Designing a nanobody against a Streptomyces peptidase inhibitor family I36 protein

Target sequence: MSMSTVLRKAGALAVAITAAITLGTSQAQATTAAGTVHGCPSGAFCIYPENAEWNNDVPSHIYWEGMYNLVDQYGHHYLLNNQTDGWVVDICRKYNGVDCPWYMVQGASWSLDLTEINSVVLRPRW

Starting nanobody, numbered sequentially along the chain: QVKLQQSGGGLVQPGGSLRLSCAASESVSNNSLMGWYRQAPGNQRELVATISFNGYTYYADSVKGRFTISRDNAKNTVYLQMNNLEPGDTAVYYCNLESFSPEYGRRDYWGQGTQVTVSS

Predicted complex (target, then binder):
Amino acid sequence: MSMSTVLRKAGALAVAITAAITLGTSQAQATTAAGTVHGCPSGAFCIYPENAEWNNDVPSHIYWEGMYNLVDQYGHHYLLNNQTDGWVVDICRKYNGVDCPWYMVQGASWSLDLTEINSVVLRPRW
Amino acid sequence: QVKLQQSGGGLVQPGGSLRLSCAASESVSNNSLMGWYRQAPGNQRELVATISFNGYTYYADSVKGRFTISRDNAKNTVYLQMNNLEPGDTAVYYCNLESFSPEYGRRDYWGQGTQVTVSS
Repeated sequence: MSMSTVLRKAGALAVAITAAITLGTSQAQATTAAGTVHGCPSGAFCIYPENAEWNNDVPSHIYWEGMYNLVDQYGHHYLLNNQTDGWVVDICRKYNGVDCPWYMVQGASWSLDLTEINSVVLRPRW
Repeated sequence: QVKLQQSGGGLVQPGGSLRLSCAASESVSNNSLMGWYRQAPGNQRELVATISFNGYTYYADSVKGRFTISRDNAKNTVYLQMNNLEPGDTAVYYCNLESFSPEYGRRDYWGQGTQVTVSS
């Protein structure tokens, strides 16, 4: 992954610089989170080891834009979508980004059983 | 199920401001997006702005710098501050909640809509 991908994922910077929200303003600006969360770099999607919660803030896998087939991921894992620019992560039952009935929105985290999840797709929501 | 109650809207002159509100009847998932879409007569419904549970925002290009979306999670409410309104902003504005969960998959809720009219 290139630095431009990371910077592109900080596109909440177009609403950037944390600004106070008053009567429906500025909270959006404050949410241009640019920092590492639980060891997951800004702009990335992260998976943590089975049954290890946040694993002392050390992800086992760090993903950047694209499609990724998951291998040997069984049981419950913590997942964190720390991407920027409203990017989502499709959670797909089949390999190669096929059969993706839901996705994780920017900022979401889950404890999810990955046994029947076979790929993820990091993409713009649109 | 979740109900979305909208308020705000109305008639305003160009350059004016309005504030829309949308309250969800229950707490929403951290894997959710709330926001507004709008639809003018003869057009498809188009995205205006969204905000995640954690406060990350997205804006359509046509409203960037003029509209600001925000949320109050304690009240399950999102707000759209619309400044410097233009006649092209005239539309029915619909609040939307989209959420995902392993238990229920995908849910998509819409508010009743409110008219915003910008006319000189």

All structures and binding effects described here are computed, not measured.

1. What happens when the binder takes Gly55Tyr in CDR2 and Phe100Val in CDR3? Prediction: Computed binding goes down, so the starting design remains the baseline. Val100 keeps the phenylalanine's contacts with target Trp102 and Tyr103 and adds Trp110, while Tyr55 finds no lasting partner. The binder shifts, and its Leu33 and Tyr37 lose hold of target Arg125. Either edit could be responsible.

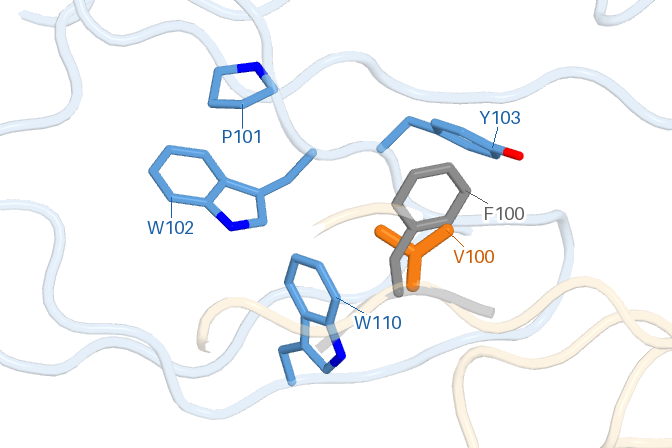
Phe100Val, with the old side chain in gray, the new one in orange, and target Pro101, Trp102, Tyr103 and Trp110 in blue. Dashes in these pictures mark polar contacts in a single prediction; the text counts only contacts that most of the models share.

2. How does the CDR3 charge reversal Arg107Glu fare? Prediction: Predicted affinity is lower, and the edit is dropped. Neither the arginine nor the glutamate makes steady contact with the target, so the contacts do not explain the loss.

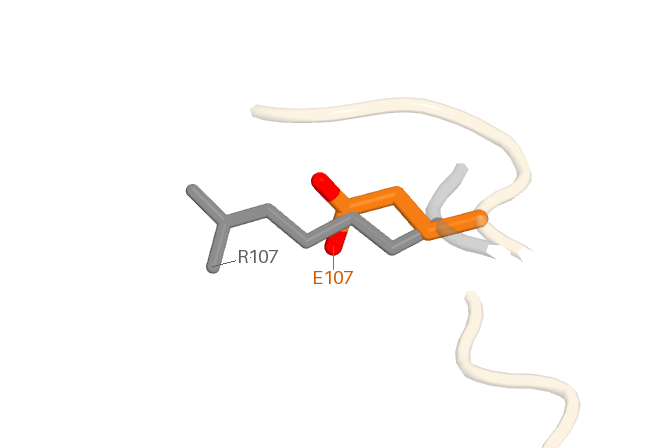
Arg107Glu, with no target residue near enough to be drawn.

3. What do Thr57Pro in CDR2 and Ser101Gly in CDR3 do together? Prediction: Computed binding goes up, and both edits enter the baseline. Binder position 57 has no stable target contact before or after. Ser101 rests against target Trp110, whereas Gly101 only grazes that ring and target Trp102. The binder also shifts on the target. Proline restricts a backbone and glycine frees it, so the gain may come from altered loop shapes.

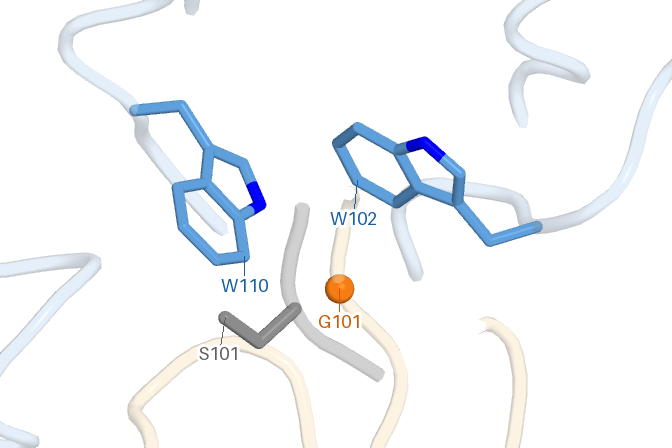
Ser101Gly near target Trp102 and Trp110, with the old binder overlaid on the new pose.

4. What follows from Asn31Arg in CDR1 with Tyr56Pro in CDR2? Prediction: Predicted affinity is far lower, and the baseline stands. Asn31 hydrogen-bonds to the backbone of target Tyr103 and Val105 and lies against Ala108 and Trp110, while binder Tyr56 covers target Gln106 and Gly107. The candidate cannot be placed reliably, so its contacts are unknown. Arginine may be too long for the asparagine's niche, and proline may distort CDR2.

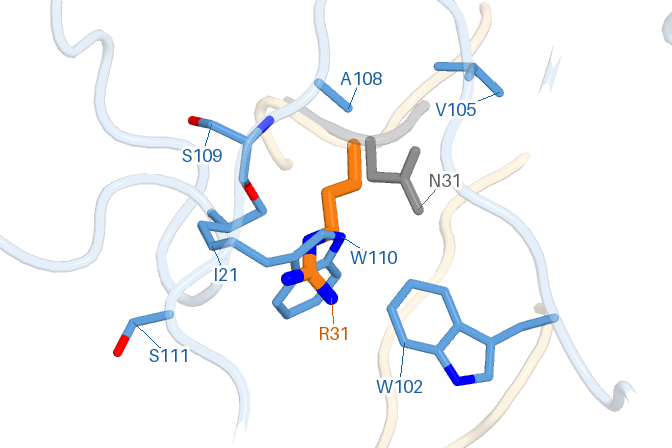
Asn31Arg overlaid on the earlier pose, among target residues including Trp102, Val105, Ala108 and Trp110.

5. How does the binder respond to Asn30Thr in CDR1 with Tyr56Leu? Prediction: Computed binding goes down sharply, and neither edit is kept. Asn30 hydrogen-bonds to the backbone of target Ser109, which the shorter threonine only brushes. Leu56 retains target Gln106 but gives up Gly107. Both losses may contribute.

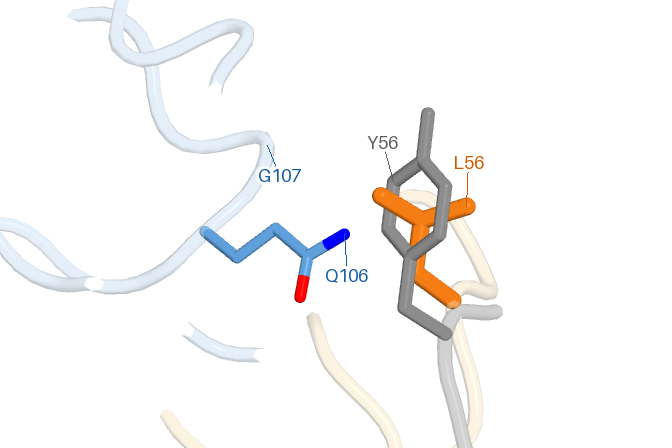
Tyr56Leu beside target Gln106 and Gly107.

6. What is the effect of Phe100Leu with Gly101Asn? Prediction: Predicted affinity is higher, making this candidate the baseline. Leu100 still sits against target Trp102 and Tyr103, though it lacks the phenylalanine's contact with Val105. Asn101 settles on target Trp110, which glycine hardly reaches, and binder Glu98 gains a hydrogen bond to target Tyr103. The added contacts plausibly outweigh the lost one.

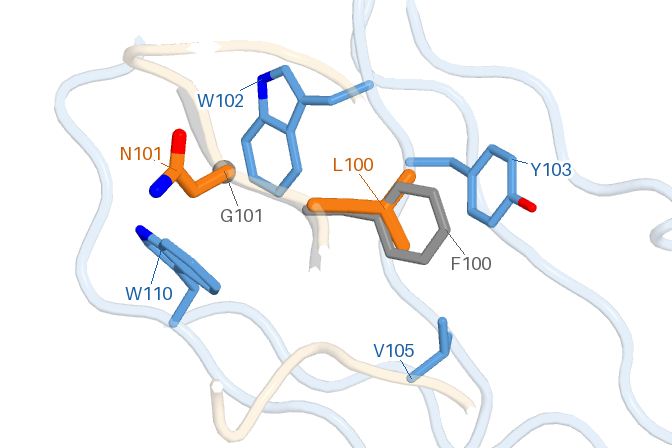
Phe100Leu and Gly101Asn with target Trp102, Tyr103, Val105 and Trp110.

7. What comes of pairing Tyr56Ala with Arg106Gln in CDR3? Prediction: Computed binding goes down, so the pair is set aside. Ala56 touches target Gln106 but no longer Gly107, and binder position 106 stays at the fringe of the interface. Despite new contacts with target Ser109 and Trp126, binder Leu33 and Tyr37 part from target Arg125, and Leu100 from target Trp102. Removing the broad tyrosine ring may loosen the fit, although that edit is not tested alone.

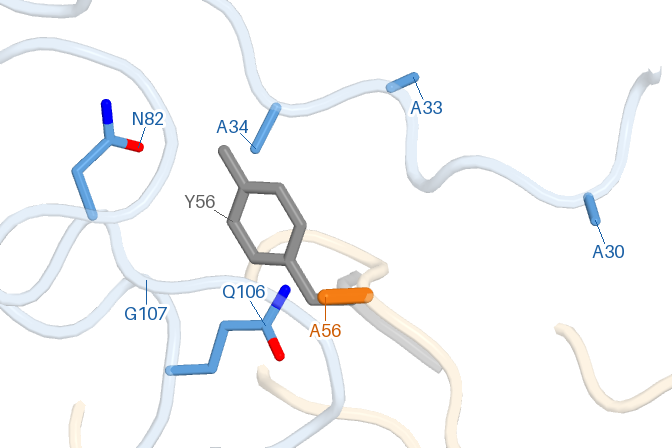
Tyr56Ala with nearby target residues, including Ala33, Gln106 and Gly107.

8. What does Leu100Phe do by itself? Prediction: Predicted affinity is lower, and leucine stays. Phenylalanine adds target Val105 to the contacts with Trp102 and Tyr103, and binder Asn30 gains a bond to the target Ser109 backbone. However, binder Glu98 loses its hydrogen bond to target Tyr103. In this setting, the larger ring's extra contact seems not to repay the changes around it.

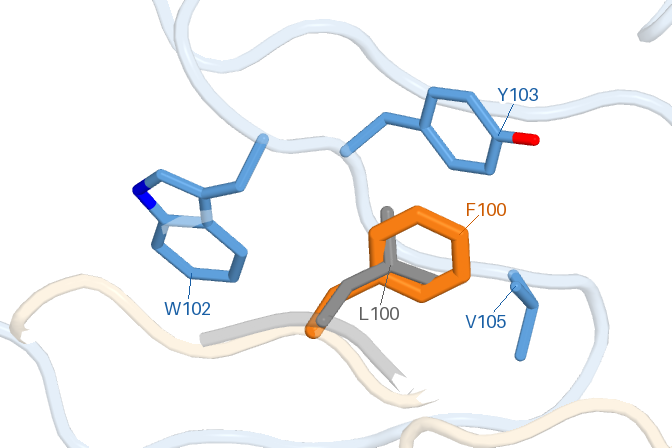
Leu100Phe against target Trp102, Tyr103 and Val105.

9. How does Leu33Tyr in CDR1 compare with the baseline? Prediction: Computed binding goes up, and the edit is carried forward. Leucine contacts target Val105 and Arg125, and tyrosine keeps both while reaching Tyr103. Binder Asn31, Thr50 and Tyr56 gain contacts with target Val105, Arg125 and Asp85, respectively, while binder Tyr37, Ser52 and Asn54 lose hydrogen bonds. The gain belongs to this one edit, probably because a broad ring better fills the space between aromatic, aliphatic and arginine side chains.

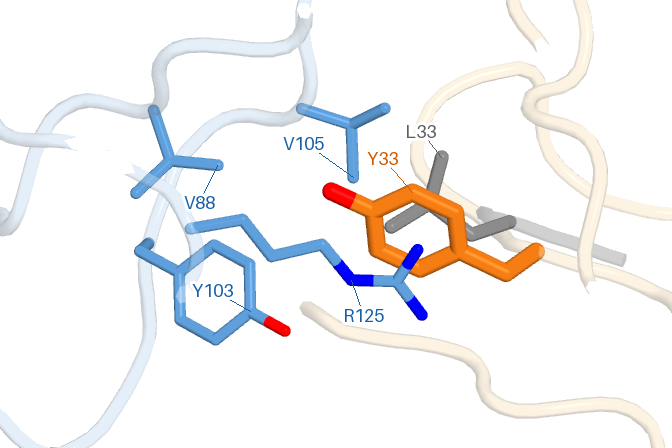
Leu33Tyr among target Val88, Tyr103, Val105 and Arg125.

10. What happens with Tyr56Ile and the CDR3 edit Glu98Asp? Prediction: Predicted affinity is much lower, leaving the baseline unchanged. Tyr56 spans target Asp85, Gly86 and Gln106, but isoleucine reaches only Gln106. Glu98 forms a salt bridge with target Arg125 and a hydrogen bond with Tyr103. Aspartate has the same charge but makes neither, presumably because it is shorter. Binder Asn101 also comes away from target Trp110.

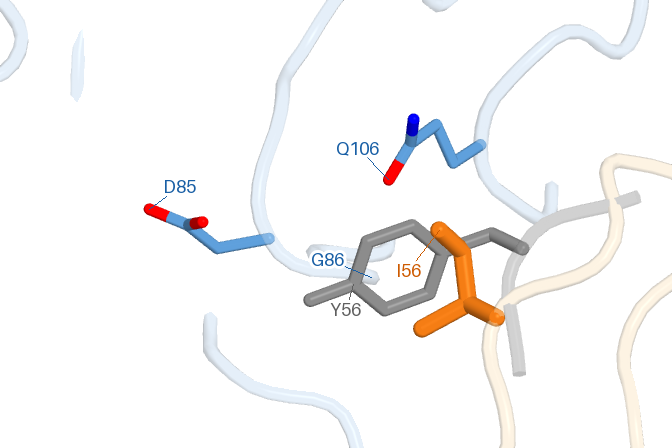
Tyr56Ile beside target Asp85, Gly86 and Gln106.

11. What do the neighboring CDR3 edits Asn101Met and Pro102Gln bring? Prediction: Computed binding goes down steeply, and both are discarded. Met101 only skims target Trp110, where asparagine packs. Binder Pro102 nestles against target Trp102, Trp110 and Leu112. Of these, glutamine keeps just Leu112, though it adds a hydrogen bond to the target Ser111 backbone. Binder Glu98 also loses its salt bridge. The new polar contact appears a poor exchange for covering the tryptophans.

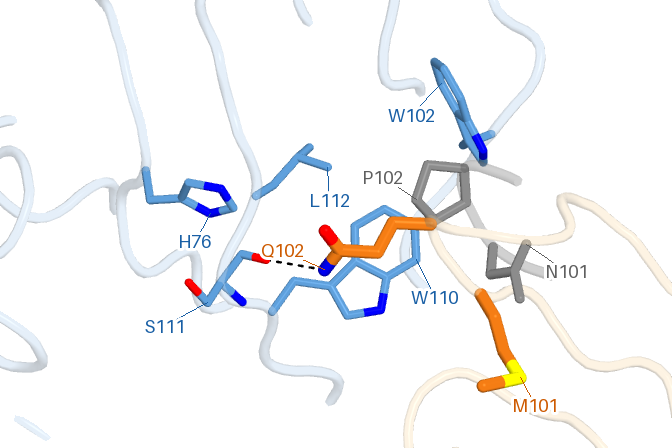
Pro102Gln and Asn101Met near target Trp102, Trp110, Ser111 and Leu112.

12. How does Leu100Phe fare alongside Ser52Thr in CDR2? Prediction: Predicted affinity is higher, and both edits join the baseline. Threonine, with its extra methyl group, packs against target Val105, which serine scarcely meets. Phe100 reaches the same valine while keeping target Trp102 and Tyr103. Binder Asn30 and Tyr33 gain hydrogen bonds to target Ser109 and Arg125, respectively, although binder Glu98 loses its hydrogen bond and salt bridge. Since Leu100Phe alone is unfavorable in candidate 8, either Thr52 supplies the gain or phenylalanine suits a setting that now includes Tyr33 and Thr52.

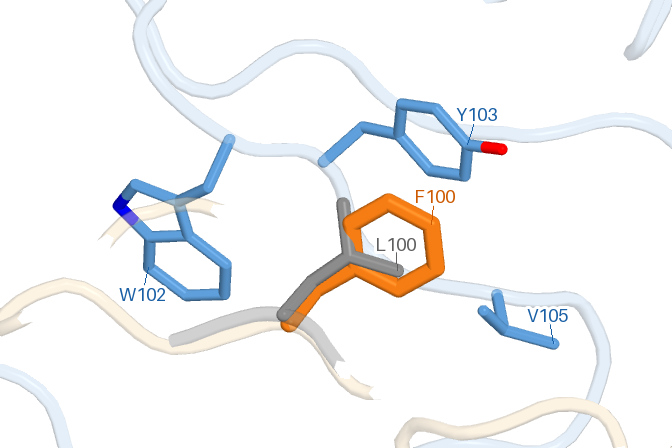
Leu100Phe with target Trp102, Tyr103 and Val105.

13. What results from Tyr58Arg in CDR2 with Asn101Ser? Prediction: Computed binding goes down, and the baseline holds. Each position keeps its partner, Arg58 on target Trp126 and Ser101 on target Trp110. Binder Leu47 loses contact with Trp126, while binder Glu98 regains its salt bridge and Asn54 meets target Gly107. These mixed changes offer no clear explanation.

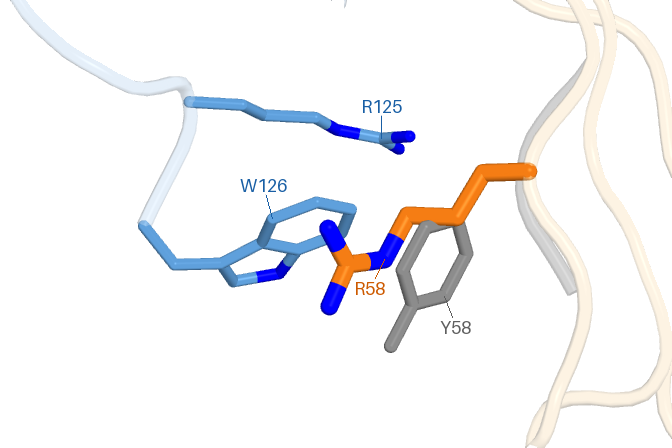
Tyr58Arg beside target Arg125 and Trp126.

14. What does Pro102Asp do on its own? Prediction: Predicted affinity is lower, so proline is retained. Its close contacts with target Trp102, Trp110 and Leu112 become glancing ones with aspartate. Binder Asn31 and Thr52 also lose their packing against target Val105. A carboxylate is probably ill suited to this nonpolar patch, and the loop may miss proline's rigidity.

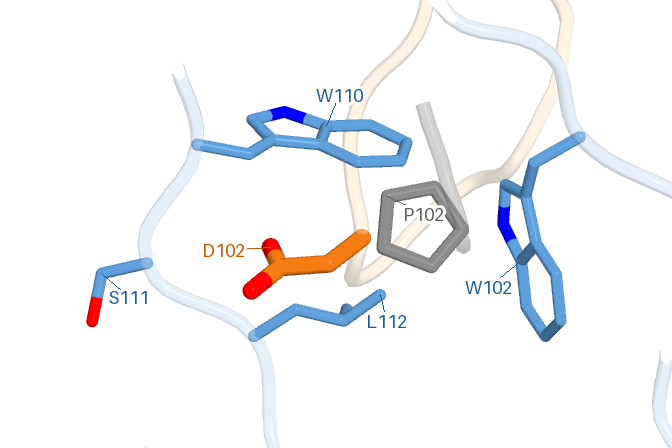
Pro102Asp near target Trp102, Trp110, Ser111 and Leu112.

15. How do Tyr58Phe and Pro102Tyr perform together? Prediction: Computed binding goes down by a wide margin, and neither is adopted. Phe58 keeps target Trp126 and adds Gly86 and Arg125. Tyr102 contacts target Trp102 and Leu112, with a backbone hydrogen bond to the former, but leaves Trp110. Binder Asn101 also loses target Trp110, Phe100 loses target Trp102, and Thr52 loses target Val105. The bulky tyrosine may unseat CDR3, though Phe58 could share the responsibility.

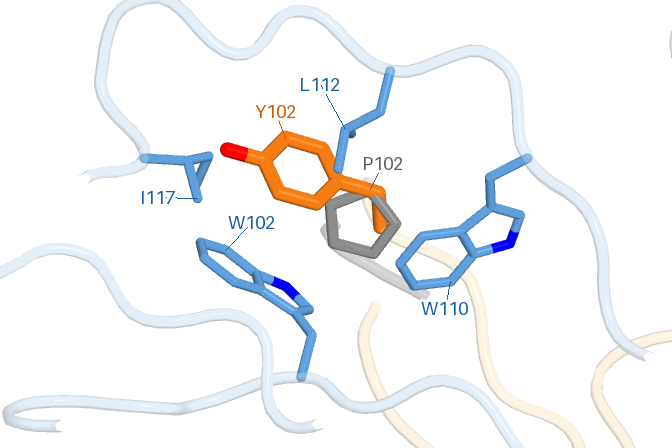
Pro102Tyr among target Trp102, Trp110, Leu112 and Ile117.

16. What changes with Phe100Ile and Asn101Ile? Prediction: The candidate's predicted affinity is lower, and it is not kept. Ile100 trades target Val105 for Trp110, while Ile101 gives up the asparagine's contact with that tryptophan. Binder Thr52 slips off target Val105, and binder Pro102 off target Trp102. Adjacent side chains that branch near the backbone may fit this loop poorly, even against a hydrophobic surface.

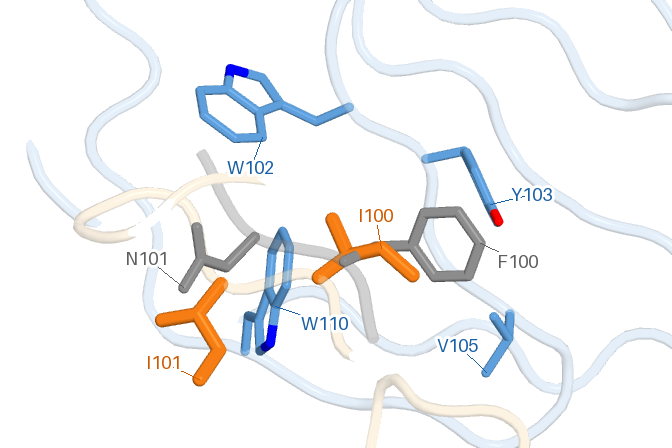
Phe100Ile and Asn101Ile with target Trp102, Tyr103, Val105 and Trp110.

17. What is the effect of Gly105Trp in CDR3? Prediction: Computed binding goes down, so glycine remains. Glycine lightly touches target Pro101 and Trp102, whereas tryptophan finds no consistent partner. Binder Phe100 loses target Trp102, and Asn31 stops packing against target Val105. The added bulk may disturb the loop without supplying a contact of its own.

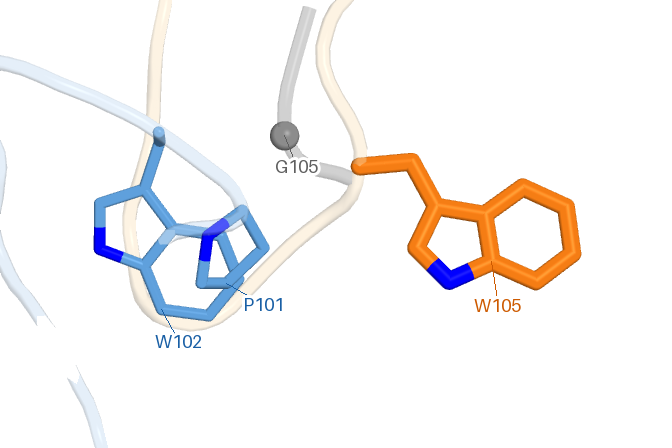
Gly105Trp near target Pro101 and Trp102.

18. How does the binder fare with Tyr33Glu and Tyr56Gln? Prediction: Predicted affinity is far lower, and both tyrosines stay. Glu33 forms a salt bridge with target Arg125 and keeps Val105, but loses Tyr103. Gln56 hydrogen-bonds to target Gln106 and keeps Asp85, but loses Gly86. Binder Glu98 recovers its salt bridge to target Arg125 as Thr50 loses its hydrogen bond there. The new polar pairings apparently cannot replace the packing of the rings.

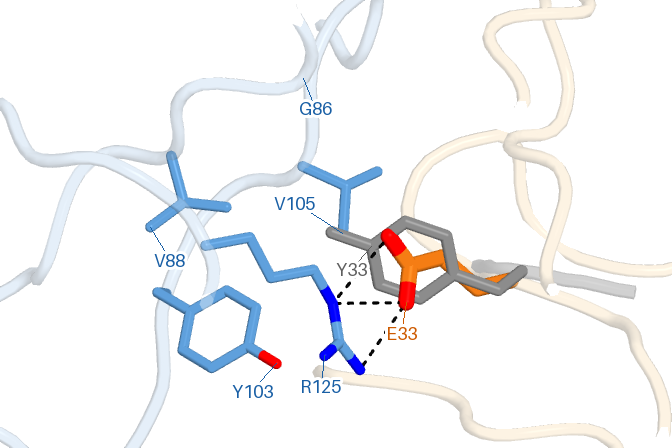
Tyr33Glu among target Gly86, Val88, Tyr103, Val105 and Arg125.

The best design overall is candidate 12, with far higher predicted affinity than the start. It carries Leu33Tyr, Ser52Thr, Thr57Pro and Ser101Asn, with position 100 back at its original phenylalanine, and its interface is modelled with confidence.

Final sequence: QVKLQQSGGGLVQPGGSLRLSCAASESVSNNSYMGWYRQAPGNQRELVATITFNGYPYYADSVKGRFTISRDNAKNTVYLQMNNLEPGDTAVYYCNLESFNPEYGRRDYWGQGTQVTVSS

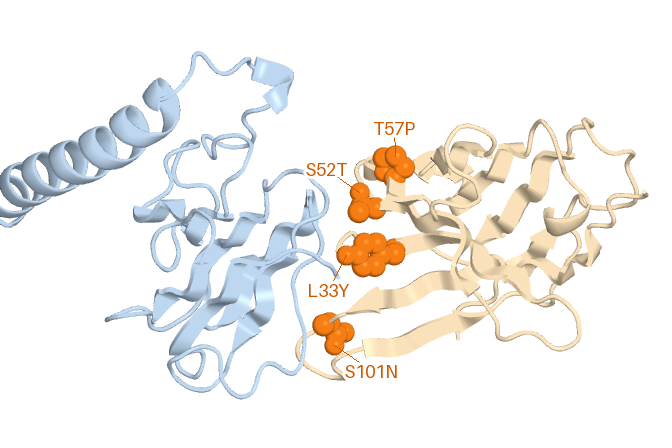
The final complex, with the target in pale blue, the binder in pale orange, and side chains that differ from the start as orange spheres.

Against this target, the predictions favor close packing over Trp102, Tyr103, Val105, Trp110 and Leu112, supported by hydrogen bonds. On the binder, the clearest preferences come from single edits: tyrosine at 33, spanning target Tyr103, Val105 and Arg125, and compact, nonpolar proline at 102, against the tryptophans. Position 100 suits leucine or phenylalanine, depending on the surrounding design. Binder Thr52 on target Val105, Asn101 on target Trp110, and Pro57, which has no steady contact, all arrive in paired edits, so their separate value is uncertain.

The predictions also favor keeping the binder's small amides Asn30 and Asn31 for hydrogen bonds to target Ser109 and the backbone of Tyr103 and Val105. Binder Tyr56 covers target Asp85, Gly86 and Gln106, and every candidate replacing it has lower predicted affinity, though each carries a second edit. Binder Thr50 bonds to target Arg125, while Leu47 and Tyr58 supply hydrophobic surface for target Trp126.

The predictions disfavor acidic residues at binder positions 102 and 107, tryptophan at 105 and, less certainly, large side chains at 31 and 102. They also argue against giving up aromatic packing for an extra hydrogen bond or salt bridge.